Researcher: The target is a helix-turn-helix domain-containing protein from Pseudomonas: MSKIGNRLREERTRLGMTQGSFAIAGGVQANAQGKYERGERSPNALYLVQLLTLGVDTFYVVTGSRTTPRLSDNQISEQNFLQRLSILSEREKKAVLNLMKCVTKER

The starting Fv, numbered sequentially along each chain: VH: QVQLQESGAELVRPGASVKLSCKASGYTSIGAVFNWVKQRPGQGLEWIGNIVPAIDHANYNQKFKDKATLTVDKSSNTAYIQLSSPTSEDSAVYYCTRTHLDDEYWGQGTTLTVSA VL: DIQLTQSPALMSASPGEKVTMTCSASSSIDYIYWYQQKPRSSPKPWIYLTSNLASGVPARFSGSGSGTSYSLTISSMEAEDAATYYCQQKDDSPFTFGGGTKLELK

Modelled complex:
């Protein structure tokens, strides 16, 4: 079984979804989804982009490396920080980023 | 901080349709899937089906296809299971479940009792 | 449908004892999921993707297996481990459960 096919099935079962749901989201027949997971056919980029609506880590599926870390207490805190940044004015963002540059540069 | 809150216990007469709910809080709508699981008293677990709000698609265990109807209200992030023509065999605890990344969450369960 | 057969249906273990229970699938699957359930409580996710411990699960638990044969192991029984354990497959719809293994404290 191909590494891409294995990781695709891994993501699907972890999310608690059927092959039919992945096929609908990716715009393919249910038969094609099974072939992707067994490594008998390679999914294309359009299919993978459409799986983002289901919360699939498509970078992991393709590369074996996670782009979005699995959530822990620390990672939830980091996501909250990024959300708070997004509501700041440009002046406020610049101030925060300058502070971070100073702190990280001195280390 | 993810929570699944299921509706309260129900006592119904045979044939009186019933609708159970499962509200998810602390989530965005992206990546949502609601699975429903049945457990009769003293028995094991049975998967009923699931519903994926992003594509508005329900999938059923064939055993339950004529018994259960799964729907979702995306604006309130609430999943529903409607049981048609209930009989005593439908008396059970009904769980909703949802996965967020590596973590799977289960509701507290709704006890349905169908009077004889 | 993929049938999951758990063995044994009932077992007992003394504190400190190694416990192993099995889940056999009627056809090959890639991943198994395990749940712990205590009386009057909802099932708790215990092991996901065959071998990964869910949050809060003690390190004495482990999962292994492939194909049609999977197992859950407790390296050293604790009183709180007494529960019913269910396996589930999500490879193919319907997402069937095993019949459960009830683990009692001896």
């Amino acid at each position: 079984m191909s590494k891409i096919g294995n990781r695709l099935r891994e993501e699907r079962t972890r999310l608690g979804m059927t092959q039919g749901s992945f096929a609908i989201a990716g715009g393919v027949q249910a038969n094609a989804q099974g072939k992707y997971e067994r490594g008998e056919r390679s999914p294309n980029a359009l299919y993978l982009v459409q799986l983002l609506t289901l919360g699939v880590d498509t970078f992991y599926v393709v590369t074996g490396s996670r782009t979005t870390p699995r959530l822990s207490d620390n990672q939830i805190s980091e996501q909250n920080f990024l959300q708070r940044l997004s509501i700041l004015s440009e002046r406020e963002k610049k101030a925060v980023l300058n502070l971070m540059k100073c702190v990280t540069k001195e280390r | 901080q993810v929570q699944l809150q299921e509706s309260g216990a129900e006592l119904v007469r045979p044939g009186a349709s019933v609708k159970l709910s499962c509200k998810a809080s602390g989530y965005t709508s992206i990546g949502a899937v609601f699975n429903w699981v049945k457990q009769r008293p003293g028995q094991g677990l049975e998967w009923i089906g699931n519903i994926v709000p992003a594509i508005d698609h329900a999938n059923y265990n064939q055993k339950f296809k004529d018994k259960a109807t799964l729907t979702v209200d995306k604006s309130s992030n609430t999943a529903y299971i409607q049981l048609s023509s209930p009989t005593s065999e439908d008396s059970a605890v009904y769980y909703c479940t949802r996965t967020h990344l590596d973590d799977e969450y289960w509701g507290q369960g709704t006890t349905l009792t169908v009077s004889a | 449908d993929i049938q999951l057969t758990q063995s044994p249906a009932l077992m007992s273990a003394s504190p400190g004892e190694k416990v192993t229970m099995t889940c056999s699938a009627s056809s090959s699957i890639d991943y198994i999921y395990w749940y712990q359930q205590k009386p009057r409580s909802s099932p708790k996710p215990w092991i996901y993707l065959t071998s990964n411990l869910a949050s809060g699960v003690p390190a004495r638990f482990s999962g292994s297996g492939s194909g049609t044969s999977y197992s859950l192991t407790i390296s050293s029984m604790e009183a709180e481990d007494a529960a019913t354990y269910y396996c589930q497959q999500k490879d193919d719809s319907p997402f069937t459960f095993g019949g459960g293994t009830k683990l009692e404290l001896k």

Modeller: All structures and binding effects here are computed, not measured.

Researcher: Does swapping VH aspartate 102 to glycine and VL tyrosine 31 to aspartate damage the interface?

Modeller: Yes, predicted binding suffers. Asp102 in CDR-H3 forms a salt bridge with target Arg70, while Tyr31 in CDR-L1 lies against target Arg9 and Glu10. The swaps remove a charge partner and an aromatic surface, though the variant has no reliable pose to show which matters.

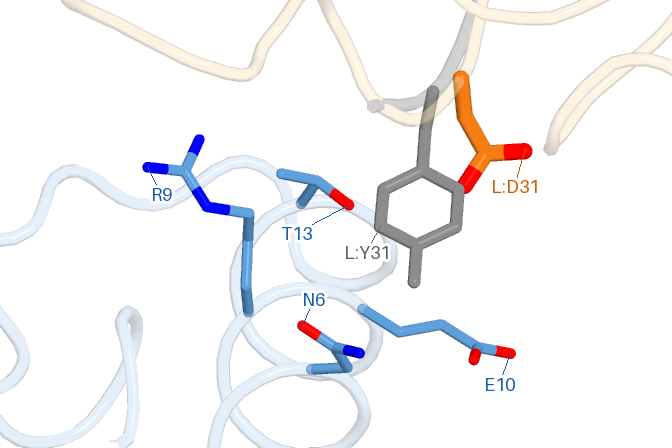
VL tyrosine 31 to aspartate near target Arg9 and Glu10, with the old side chain gray, the new orange and the target blue. Only one of the repeated predictions is pictured each time, with dashes for its possible hydrogen bonds; the text follows the consensus of the predictions, so the two can differ.

Researcher: What happens with VH aspartate 102 to tryptophan, VL tyrosine 33 to leucine and VL aspartate 92 to serine?

Modeller: Modelled binding decreases, and the pose is uncertain. Tryptophan cannot form the salt bridge, and leucine lacks the hydroxyl for Tyr33's hydrogen bonds to target Thr13 and the Arg14 backbone. Asp92 only grazes the target.

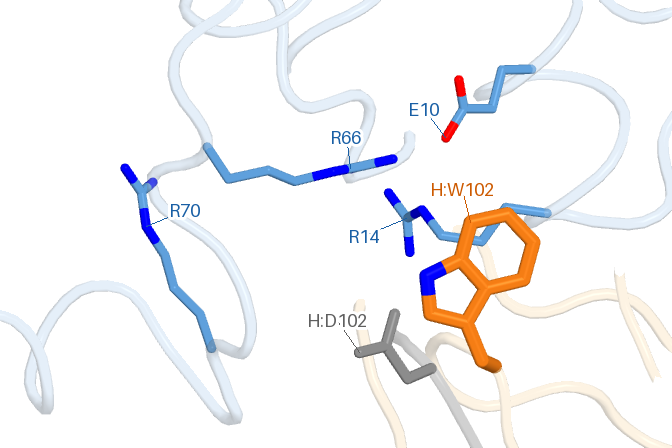
VH aspartate 102 to tryptophan near target Arg14 and Arg70.

Researcher: Is binding preserved, improved or reduced after VH isoleucine 30 to leucine, valine 33 to isoleucine and isoleucine 55 to alanine?

Modeller: Greatly reduced, by prediction, with no dependable pose. Ile30 is peripheral, Val33 rests on target Met17, and Ile55 in CDR-H2 covers target Ser21, Ile24 and Leu54. Alanine may leave that largely hydrophobic patch exposed.

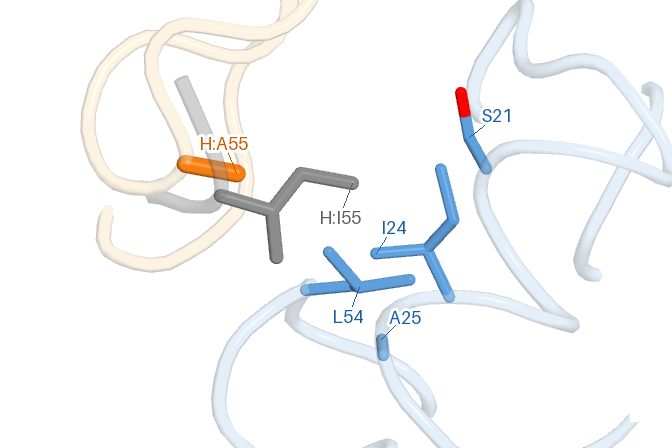
VH isoleucine 55 to alanine, overlaid on the parent pose near target Ile24 and Leu54.

Researcher: How would VH histidine 100 to tyrosine, VH leucine 101 to glycine and VL phenylalanine 95 to tryptophan change engagement?

Modeller: They sharply weaken predicted engagement, leaving the placement unclear. His100 has no stable contact, and Leu101 bonds to target Arg14 through its backbone, which glycine retains. Phe95 in CDR-L3 sits on the target's Gly16–Thr18 loop, where tryptophan may be too bulky.

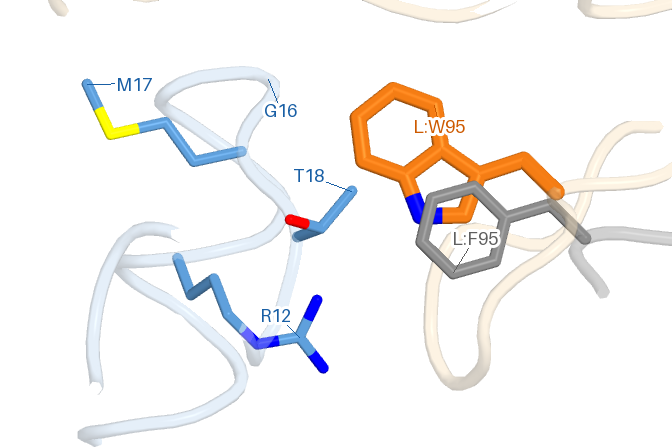
VL phenylalanine 95 to tryptophan near target Gly16, Met17 and Thr18.

Researcher: Does a variant with VL leucine 49 to lysine, lysine 90 to tyrosine and phenylalanine 95 to serine gain or lose affinity?

Modeller: It loses much of its predicted affinity. Leu49 contacts target Glu10 and Lys90 lies against target Thr13. No trustworthy pose emerges, but rigid tyrosine may fit poorly there, and serine gives up Phe95's ring.

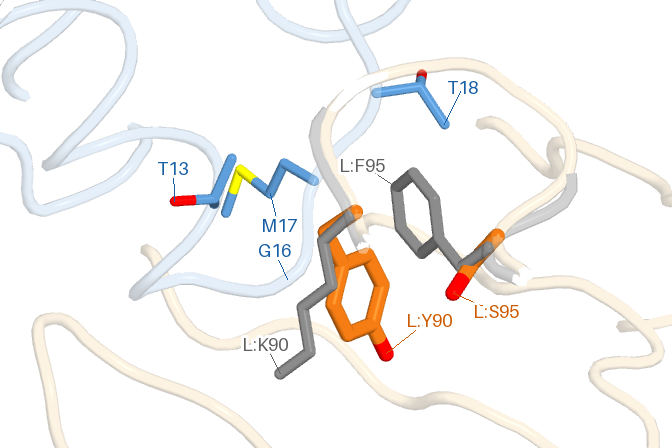
VL lysine 90 to tyrosine and phenylalanine 95 to serine, overlaid on the parent pose near target Thr13 and Met17.

Researcher: Choose a label for VH glycine 31 to asparagine with asparagine 59 to leucine: beneficial, detrimental or neutral.

Modeller: Strongly detrimental in the prediction, with no settled pose. Asn59 hydrogen-bonds to target Thr18 and Ser21, which leucine's side chain cannot do. Gly31 brushes target Thr53 and Leu54, where a side chain might crowd.

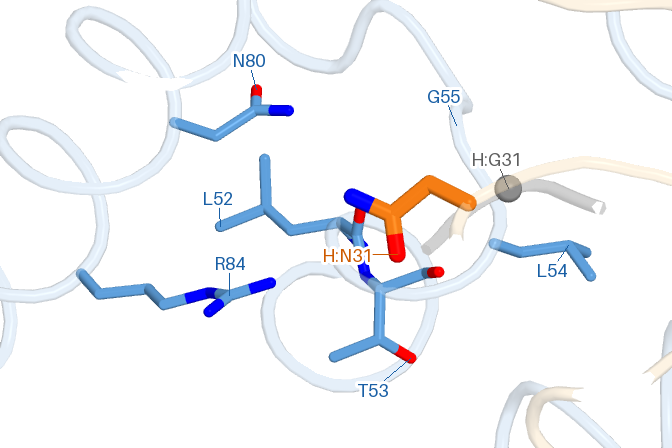
VH glycine 31 to asparagine near target Thr53 and Leu54.

Researcher: Do VH histidine 57 to aspartate, VL aspartate 30 to asparagine and VL lysine 90 to arginine harm the interface?

Modeller: No, they likely benefit binding, and this variant becomes the parent sequence. Asp57 keeps histidine's contact with target Ile24 and adds a hydrogen bond to Ser21. Asn30 trades a salt bridge with target Arg9 for a hydrogen bond. Arg90 retains its backbone bond to target Arg12 and gains a bond to the Thr13 backbone, plausibly because guanidinium reaches further and offers more donors. The swaps' individual shares are unknown.

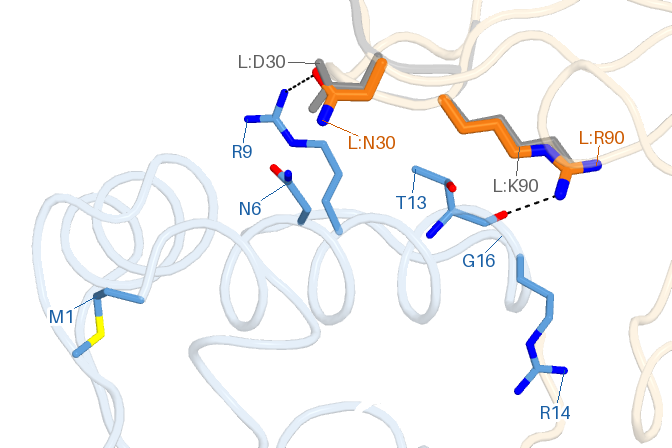
VL lysine 90 to arginine and aspartate 30 to asparagine near target Arg9 and Thr13.

Researcher: Suppose we introduce VH aspartate 57 to tyrosine, VL aspartate 91 to serine and VL phenylalanine 95 to tyrosine. What happens?

Modeller: Predicted binding falls steeply, without a credible pose. Serine cannot keep Asp91's salt bridge to target Arg9. Tyrosine may disrupt Asp57's bond to target Ser21, while at 95 it adds a hydroxyl that may lack room.

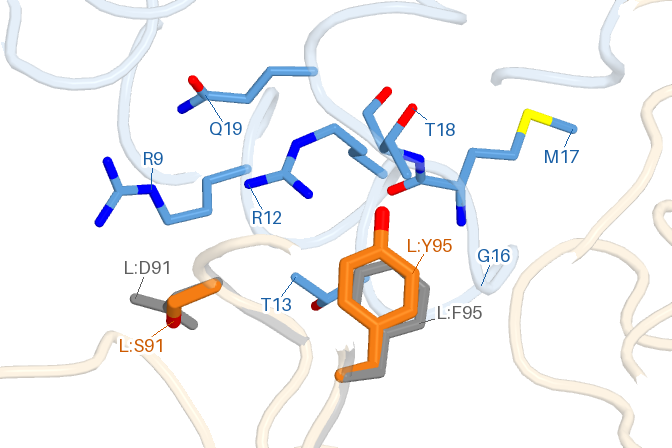
VL phenylalanine 95 to tyrosine and aspartate 91 to serine, overlaid on the parent pose near target Arg9 and Met17.

Researcher: Do VH asparagine 50 to aspartate, VL asparagine 30 to glutamine and VL phenylalanine 95 to tyrosine preserve, improve or reduce binding?

Modeller: Computed binding is much reduced, and the pose is unresolved. Asn50 bonds to the target's Gly16 backbone, and aspartate lacks its amide donor. Glutamine may overshoot target Arg9. Tyr95 recurs, but again with other swaps.

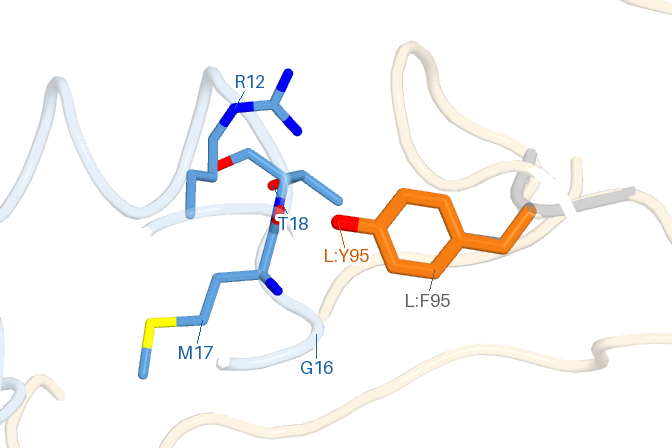
VL phenylalanine 95 to tyrosine, overlaid on the parent pose near target Gly16 and Met17.

Researcher: How does engagement change with VL tyrosine 33 to lysine, aspartate 91 to leucine and phenylalanine 95 to arginine?

Modeller: It weakens greatly in the model, with no firm placement. Two rings that rest on the target disappear, along with the salt bridge to its Arg9. Added positive charge probably also suits this arginine-rich helix poorly.

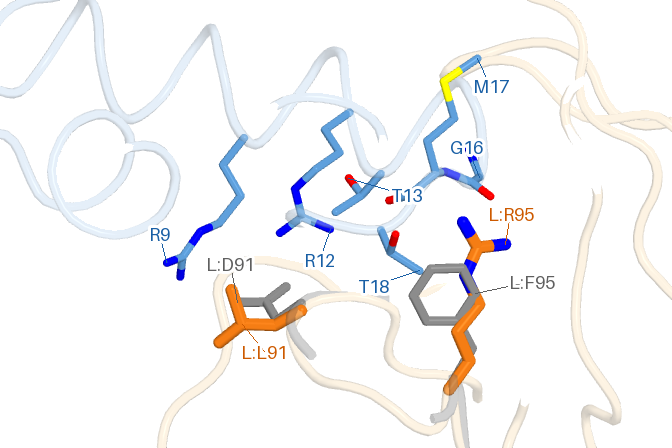
VL phenylalanine 95 to arginine and aspartate 91 to leucine, overlaid on the parent pose near target Arg9 and Arg12.

Researcher: Is affinity gained or lost with VH valine 33 to tryptophan, VH asparagine 59 to tyrosine and VL arginine 90 to alanine?

Modeller: Predicted affinity drops heavily. The pose is unreliable, but large rings may crowd target Met17 and Thr18, where smaller residues fit. Alanine also removes the side chain that bonds to target Thr13.

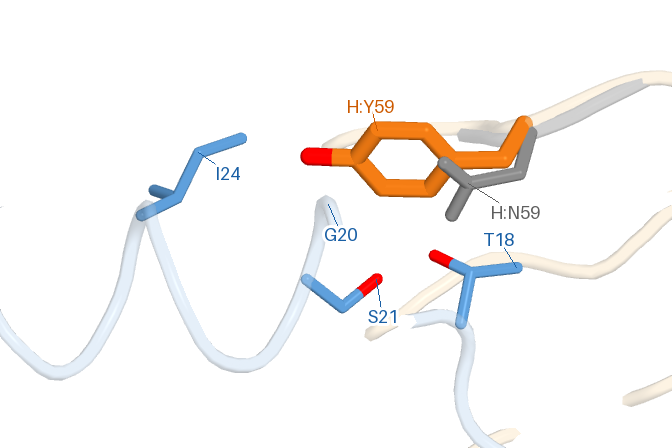
VH asparagine 59 to tyrosine, overlaid on the parent pose near target Thr18 and Ser21.

Researcher: Which label fits VL asparagine 30 to aspartate, tyrosine 31 to aspartate and arginine 90 to lysine?

Modeller: Highly detrimental, as modelled, with no convincing pose. Two swaps restore starting residues, giving up Arg90's extra bond. Asp31 again removes the ring against target Arg9 and Glu10, and that glutamate may repel it.

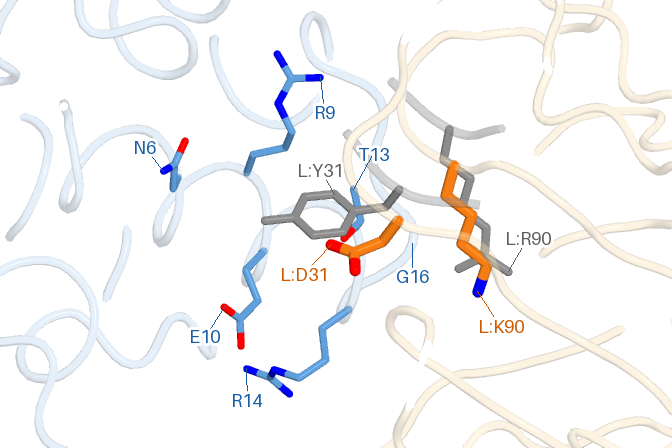
VL arginine 90 to lysine and tyrosine 31 to aspartate near target Glu10 and Thr13.

Researcher: Would VH valine 52 to proline and leucine 101 to phenylalanine damage the interface?

Modeller: Yes, binding likely suffers badly. Val52 touches target Met17, and proline could distort CDR-H2. Phenylalanine might displace the backbone that bonds to target Arg14. Without a secure pose, both explanations are tentative.

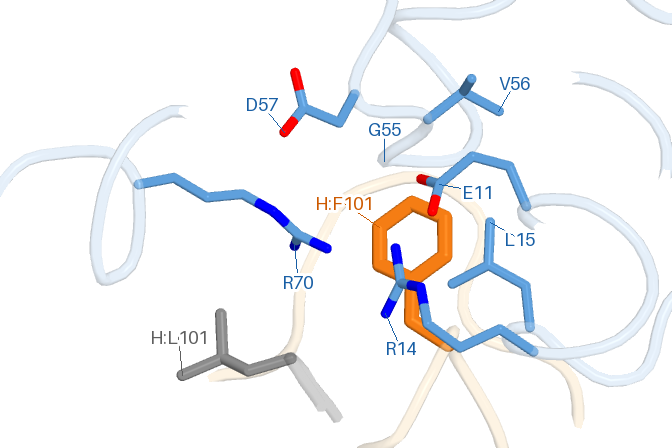
VH leucine 101 to phenylalanine, overlaid on the parent pose near target Arg14 and Leu15.

Researcher: What follows from VH alanine 32 to phenylalanine, asparagine 50 to aspartate and aspartate 57 to glycine?

Modeller: Predicted binding decreases. Asp50 exchanges the bond to target Gly16 for bonds to Thr18 and Ser21. Gly57 loses both Ser21 and Ile24, and VH Ile55 leaves target Leu54, which Phe32 only skims. The new bonds apparently fail to compensate.

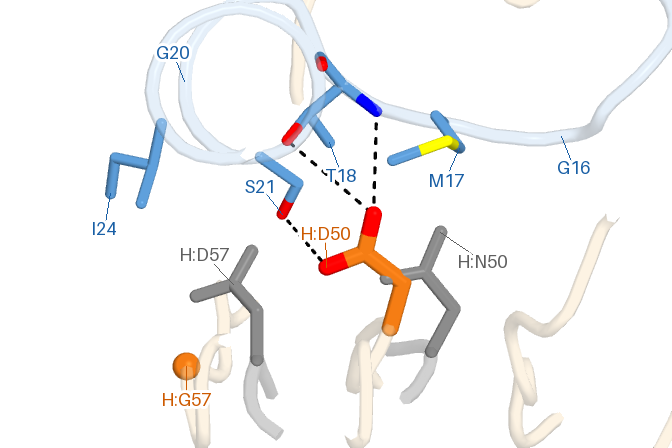
VH asparagine 50 to aspartate and aspartate 57 to glycine near target Thr18, Ser21 and Ile24.

Researcher: Is binding preserved, improved or reduced by VH threonine 99 to methionine and leucine 101 to glycine?

Modeller: Improved, by prediction, so both carry forward. Met99 loses threonine's bond to the target's Leu15 backbone but still packs against that leucine, which suits a flexible hydrophobic chain. Gly101 keeps the backbone bond to target Arg14. VH Asn35 gains a bond to target Gly16 and VL Arg90 one to Arg14, while VH Val52 and VL Tyr33 each lose a contact. CDR-H3 may settle more comfortably, though Gly101 also appeared in a much poorer variant, so context seems to matter.

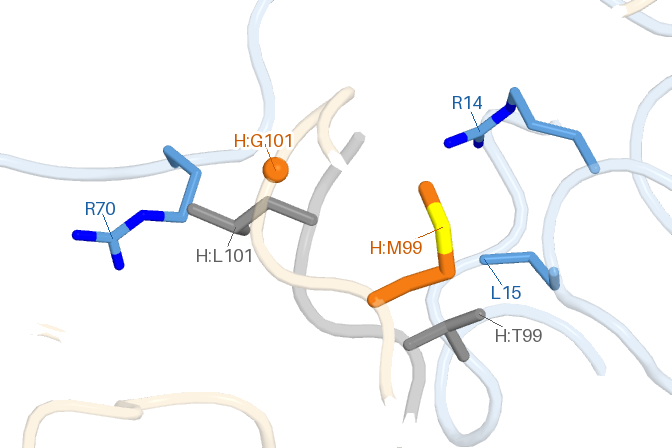
VH leucine 101 to glycine and threonine 99 to methionine near target Arg14 and Leu15.

Researcher: Which design is best overall?

Modeller: That one, combining VH Asp57, Met99 and Gly101 with VL Asn30 and Arg90. Its predicted binding far exceeds the start's, with moderate confidence in the interface.

Its sequence: VH: QVQLQESGAELVRPGASVKLSCKASGYTSIGAVFNWVKQRPGQGLEWIGNIVPAIDDANYNQKFKDKATLTVDKSSNTAYIQLSSPTSEDSAVYYCTRMHGDDEYWGQGTTLTVSA VL: DIQLTQSPALMSASPGEKVTMTCSASSSINYIYWYQQKPRSSPKPWIYLTSNLASGVPARFSGSGSGTSYSLTISSMEAEDAATYYCQQRDDSPFTFGGGTKLELK

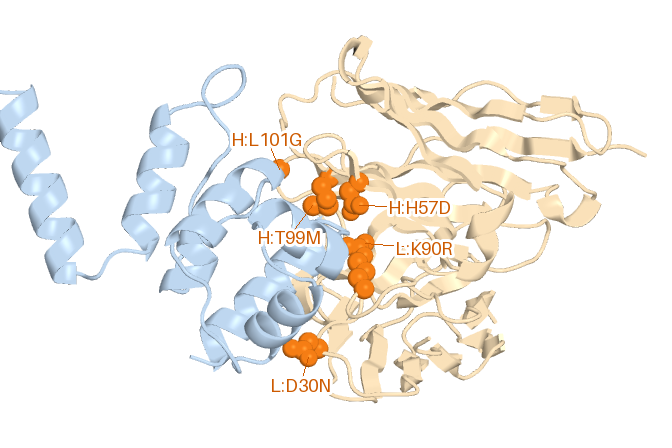
The final complex, with the target pale blue, the binder pale orange and changed side chains as orange spheres.

Researcher: What does this target want from a binder?

Modeller: The predictions favor acidic partners for its arginines: VL Asp91 for Arg9, and VH Asp102, now paired with Arg14. Along that helix they favor aromatic VL Tyr31 and Tyr33, with VL Arg90 donating bonds to the backbone. The target's Leu15–Thr18 stretch suits VL Phe95 and hydrophobic VH Val33 and Met99, with VH Asn35 and Asn50 bonding to Gly16. Around target Ser21 and Ile24, they favor small polar VH Asp57 and Asn59 beside hydrophobic Ile55.

Since swaps always come in groups, the cautions are inferences: avoid replacing VL Phe95, stripping away the tyrosines or salt bridges, or putting bulky rings at VH 33, 57, 59 or 101.